# Substitutions in an antibody Fv modelled against a human CUB domain-containing protein

Target, a human CUB domain-containing protein: PFATAPSDCGGHYTDEYGRIFNYAGPKTECVWIIELNPGEIVTVAIPDLKGFACGKEYVEVLDGPPGSESLDRICKAFSTFYYSSSNIITIKYSREPSHPPTFFEIYYFVDAWSTH

Starting Fv, with heavy (HC) and light (LC) chains each numbered sequentially: VH: QVQLVQSGAEVKKPGSSVKVSCKASGGSFRLVSISWVRQAPGQGLEYLGYIFPVFGYTNYNEKFKGRVTITADKSTSTAYMELSSLRSEDTAVYYCARTDYSRSPEYSGFEVWGQGTMVTVSS VL: DVVMTQSPLSLPVTLGQPASISCRSSQSLLDSNGNLRLNWFQQRPGQSPRRLIYKGSNRDSGVPDRFSGSGSGTDFTLKISRVEAEDVGVYYCMQFLEAPLTFGQGTKLEIK

Every structure and outcome described here came from computation, and none was measured in an assay.

1. HC L31Y and HC Y107S together strengthened predicted binding. In CDR-H1, leucine had rested against target F109, and tyrosine kept that partner, offering an aromatic ring in place of an aliphatic branch. HC position 107, in CDR-H3, had no consistent contact as either tyrosine or serine. The contacts therefore did not explain the gain or assign it to either substitution. Both were carried forward into the baseline, the best design so far.

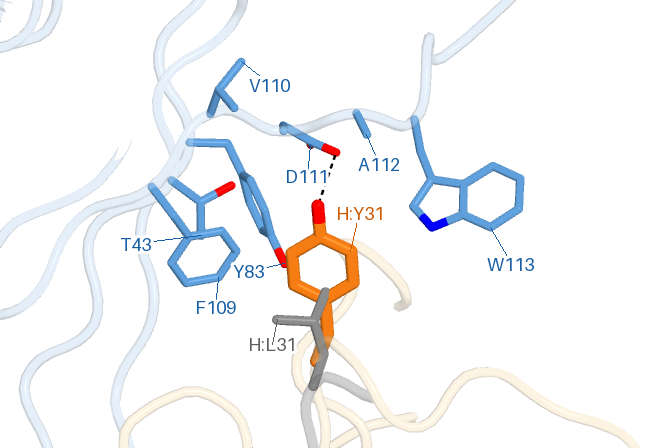
HC L31Y near target Y83, F109 and W113, with the old side chain in gray, the new one in orange and target residues in blue. The close-ups each come from a single predicted structure, whose polar contacts are dashed; a bond that most other predictions lack is treated as absent in the text.

2. According to the model, LC F96Y probably left recognition of the target intact. This CDR-L3 residue only grazed target F78, with or without the added hydroxyl. Elsewhere, HC S28 and R30 picked up target W113, while LC N33 lost its hydrogen bond to target D72. These changes brought no net advantage, and the baseline kept its phenylalanine.

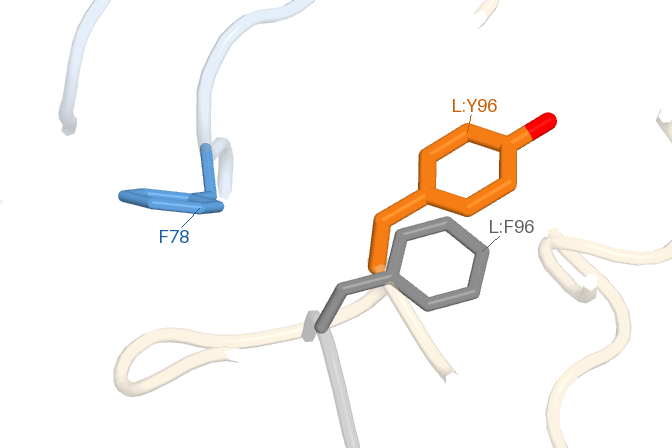
LC F96Y beside target F78.

3. For HC Y31K, the computed verdict was neutral. Lysine still lay against target F109, presumably through its methylene groups, and added a salt bridge to target D111. However, HC R103 left target Y83, and LC S32 lost its hydrogen bond to target D72, which may have offset the new charge pair. A ring seemed dispensable at this CDR-H1 position, but the mutant was not retained.

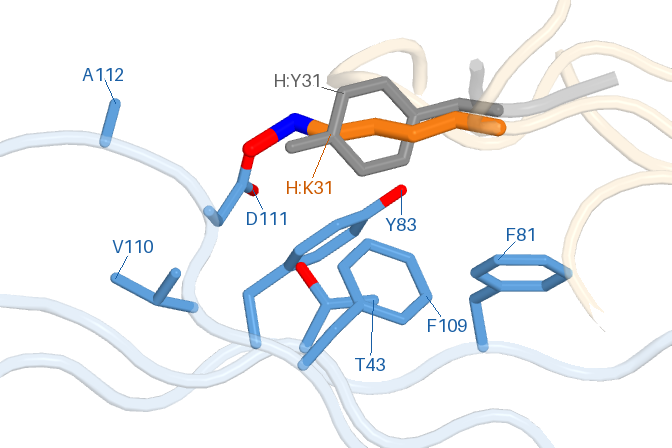
HC Y31K with target F81, Y83, F109 and D111.

4. With HC Y31L and LC S32G, modelled target engagement was comparable to the baseline. The restored leucine touched target F109 and W113. In CDR-L1, glycine gave up the serine's hydrogen bonds to target D72 and the R73 backbone. The Fv also moved, bringing HC P105 against target F81, Y83 and W113, perhaps in compensation. Neither substitution was kept, and the result cautioned against crediting the first mutant's gain to tyrosine alone.

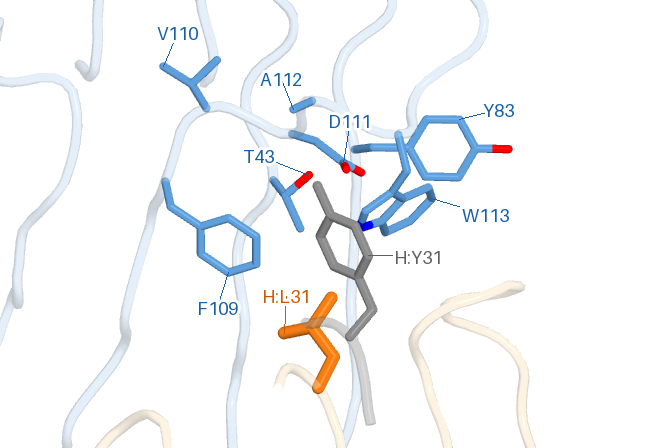
HC Y31L near target F109, A112 and W113.

5. The HC R103I mutant showed a loss in predicted binding relative to the baseline. The CDR-H3 arginine had leaned on target Y83 and formed a salt bridge with target D111, whereas isoleucine merely brushed target W113. The two preceding mutants had shed the Y83 contact without a net penalty, so the missing charge or reach seemed the likelier cause. New backbone-mediated hydrogen bonds from HC S102 and S104 did not make up the difference, and arginine stayed.

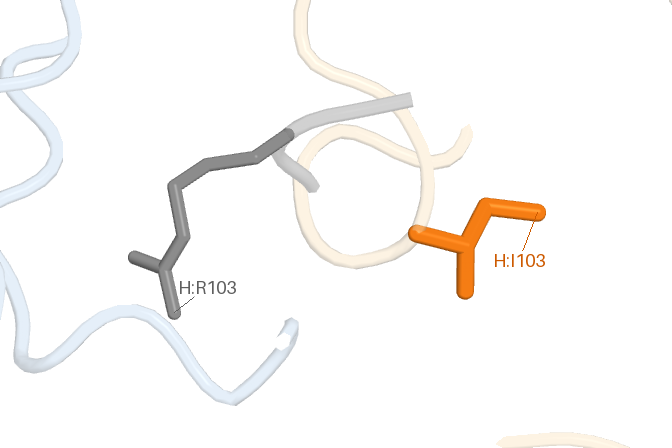
HC R103I, with the old binder laid onto the new pose and no target residue near enough to be drawn.

6. LC N33R was slightly beneficial for predicted binding. Asparagine in CDR-L1 had hydrogen-bonded to target D72. Arginine made a salt bridge there, lay against target D72 and Y82, and reached the backbone of target F81 with a hydrogen bond. A long cationic side chain plausibly suited a site where a carboxylate, an aromatic ring and an accessible backbone sat close together. The substitution joined the baseline.

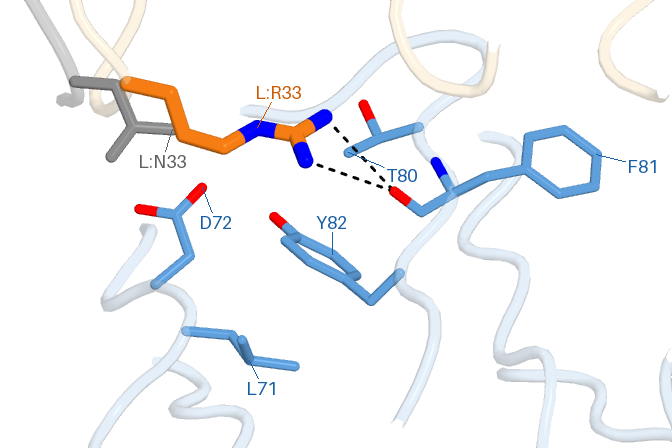
LC N33R among target D72, F81 and Y82.

7. HC V54Y preserved predicted binding without improving it. Valine in CDR-H2 had skimmed target F2, and the larger tyrosine made only a similarly marginal contact with target Y17. HC Y50 gained a hydrogen bond to target D48, while HC Y101 lost those to target S79 and Y83. Extra bulk at this peripheral position appeared to offer little by itself, and the baseline was unchanged.

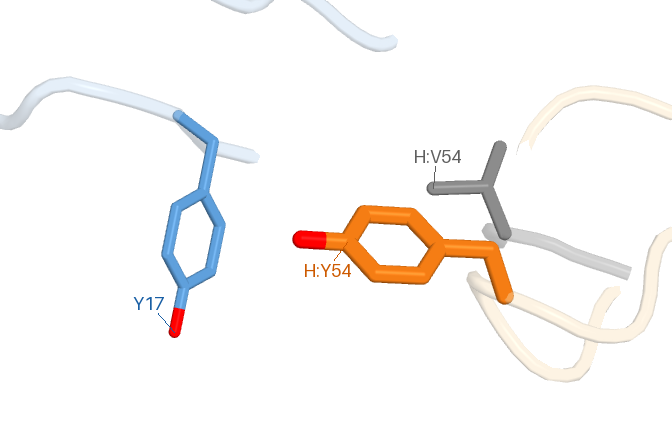
HC V54Y beside target Y17.

8. In the model, HC S33K, LC R33M and LC A99F together probably impaired recognition. The CDR-H1 lysine gained a hydrogen bond to target S79, and the CDR-L3 phenylalanine met target F78, as alanine had. Methionine kept target Y82 but could supply neither the salt bridge to D72 nor the hydrogen bond to the F81 backbone. Losing those polar contacts was a reasonable explanation, although three residues changed and the Fv repositioned, with HC Y50 coming off target F78. The mutant was discarded.

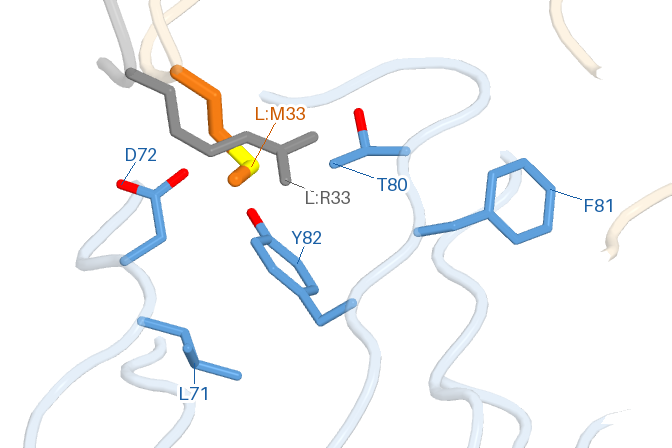
LC R33M with target D72, F81 and Y82.

9. The computed verdict on HC F52M was a slight gain. Phenylalanine in CDR-H2 had sat against target S79 and F81, while methionine contacted target P47 and Y107 instead. Its flexible, unbranched chain may have fitted this neighbouring hydrophobic surface more easily than a rigid ring could. Although HC Y101 lost its hydrogen bond to target S79, this mutant became the baseline.

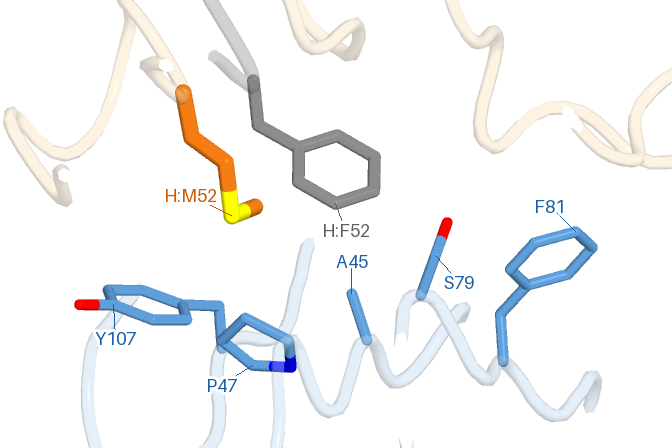
HC F52M among target P47, S79, F81 and Y107.

10. HC Y31I, F55V and S102F left predicted engagement about level with the baseline. HC position 31 switched from target F109 to F81, and the smaller valine in CDR-H2 held target Y107 and F109 but no longer reached F2. In CDR-H3, position 102 exchanged a backbone hydrogen bond to target Y83 for packing against target S114 and H116. The Fv settled differently, with HC R30 forming a salt bridge to target D111. This looked like an alternative arrangement of similar merit, and it was not carried forward.

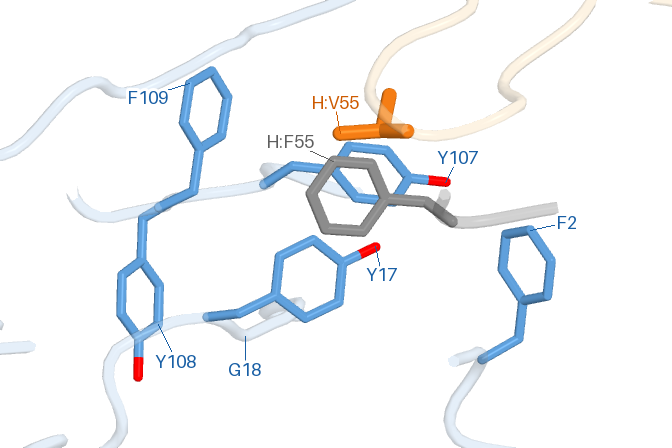
HC F55V near target F2, Y107 and F109.

11. For the mutant carrying LC R37I and F96I, the result was a loss of modelled binding against the baseline. The CDR-L1 arginine had hydrogen-bonded to target T80 and to the backbone of F78 and S79, while isoleucine made no lasting contact. LC I96 sat more firmly on target F78 than phenylalanine had, but HC N59 and LC Q27 lost hydrogen bonds to target D48 and K76, respectively. Removal of the arginine's network was the likeliest cause, though it was never tested alone. Both substitutions were dropped.

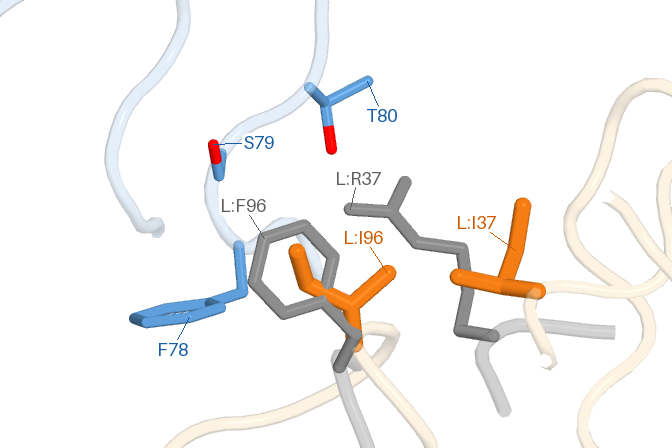
LC R37I and LC F96I beside target F78, S79 and T80.

12. HC V54Y, HC S104E and LC A99G were jointly beneficial for predicted binding. HC position 54 remained at the fringe of target F2, the CDR-H3 glutamate just reached target Y83, and glycine gave up most of alanine's contact with target F78. The new packing lay elsewhere, with HC N59 on target F78 and HC S107 on target F81, while HC R103 left target Y83. The benefit may thus have been indirect, through small adjustments of the loops. HC V54Y had been neutral in an earlier background, but no contribution could be isolated here. All three entered the baseline.

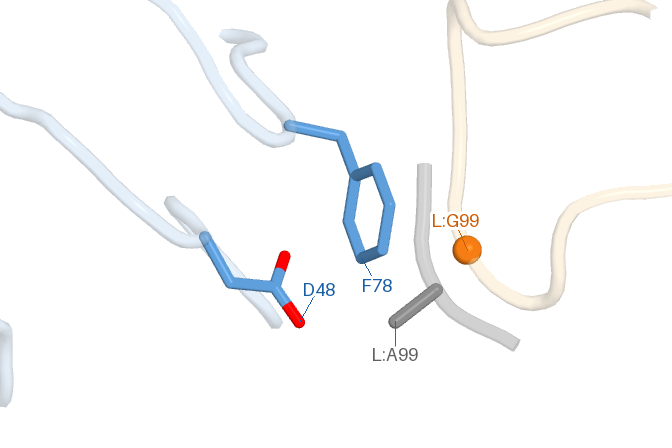
LC A99G with target D48 and F78.

13. By the model's account, HC Y101R probably left recognition much as it was. In CDR-H3, arginine retained the backbone hydrogen bond to target Y83 and the contact with F109. It gave up target F81, but reached A112 and formed a salt bridge with D111. Meanwhile, LC R33 and R37 lost hydrogen bonds to the target backbone at F81 and S79. As with HC Y31K, a new charge pair with D111 came with losses elsewhere, and tyrosine remained in the baseline.

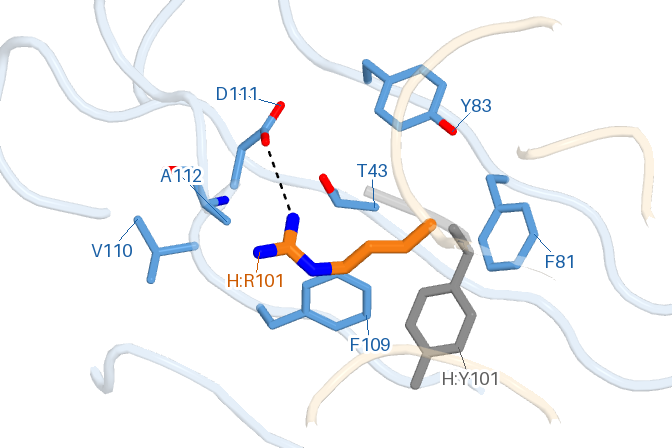
HC Y101R among target F81, Y83, F109 and D111.

14. HC Y31L, HC Y57V and LC G99I together greatly weakened predicted binding. Leucine kept target F109 and exchanged A112 for W113. The CDR-H2 tyrosine had covered target P47, E105 and Y107, a surface that valine scarcely reached. Isoleucine in CDR-L3 pressed against target D48, K50 and F78, while HC N59 lost its hold on D48 and F78. Leucine had been tolerated in mutant 4, so suspicion fell on the missing ring, crowding by isoleucine, or both. The baseline stood.

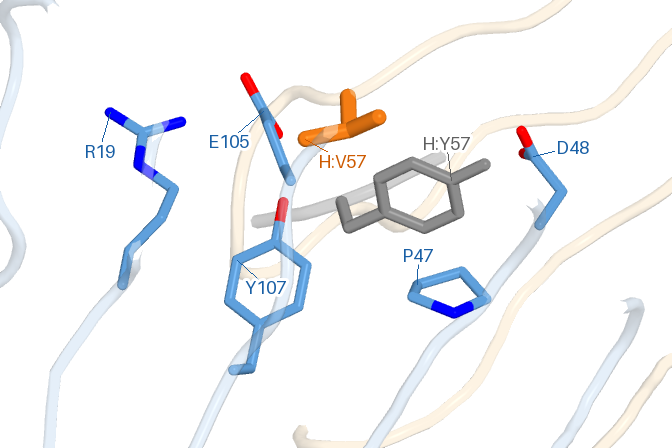
HC Y57V near target P47, E105 and Y107.

Mutant 12 was the best design overall and was predicted to bind far better than the starting Fv. It carried HC L31Y, F52M, V54Y, S104E and Y107S, with LC N33R and A99G.

Final sequence: VH: QVQLVQSGAEVKKPGSSVKVSCKASGGSFRYVSISWVRQAPGQGLEYLGYIMPYFGYTNYNEKFKGRVTITADKSTSTAYMELSSLRSEDTAVYYCARTDYSREPESSGFEVWGQGTMVTVSS VL: DVVMTQSPLSLPVTLGQPASISCRSSQSLLDSRGNLRLNWFQQRPGQSPRRLIYKGSNRDSGVPDRFSGSGSGTDFTLKISRVEAEDVGVYYCMQFLEGPLTFGQGTKLEIK

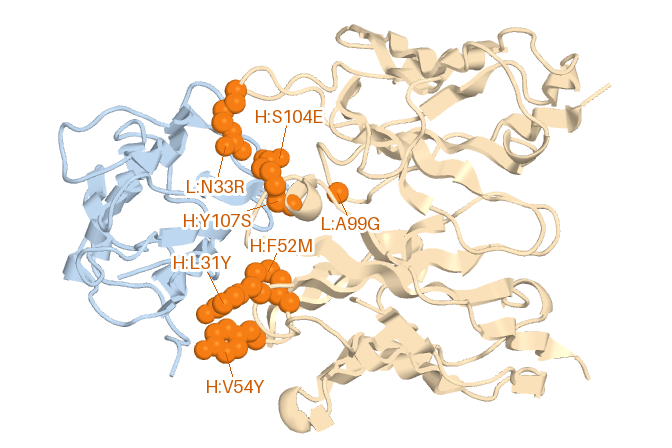
The final complex, with the target in pale blue, the binder in pale orange and side chains that differ from the start as orange spheres.

The predictions favored a binder that covered the target's exposed aromatic residues, mostly with aromatic or flexible hydrophobic side chains. HC M52, F55 and Y57 gathered around target Y107, and HC Y31, F55 and Y101 shared target F109. HC Y50, HC N59 and LC L101 surrounded target F78, while HC Y101 and S107 met target F81 and Y83. Methionine was slightly preferred to phenylalanine at HC 52, and HC 31 and 101 also accepted long basic residues.

Polar contacts came largely from the light chain. The predictions favored arginine at LC 33, facing target D72, and apparently at LC 37, facing the target's F78 to T80 stretch. LC S32, LC E98 and HC N59 supplied partners for target D72, K76 and D48, respectively. Arginine was also preferred to isoleucine at HC 103, although its final contact was with target W113.

The changes to avoid, on these predictions, were hydrophobic replacements for those arginines, a small residue at HC 57 and bulk at LC 99. Only HC R103I among them was tested alone, so the other warnings remained inferences from combined substitutions. Adding a salt bridge to target D111 brought no predicted gain when contacts elsewhere were lost along with it.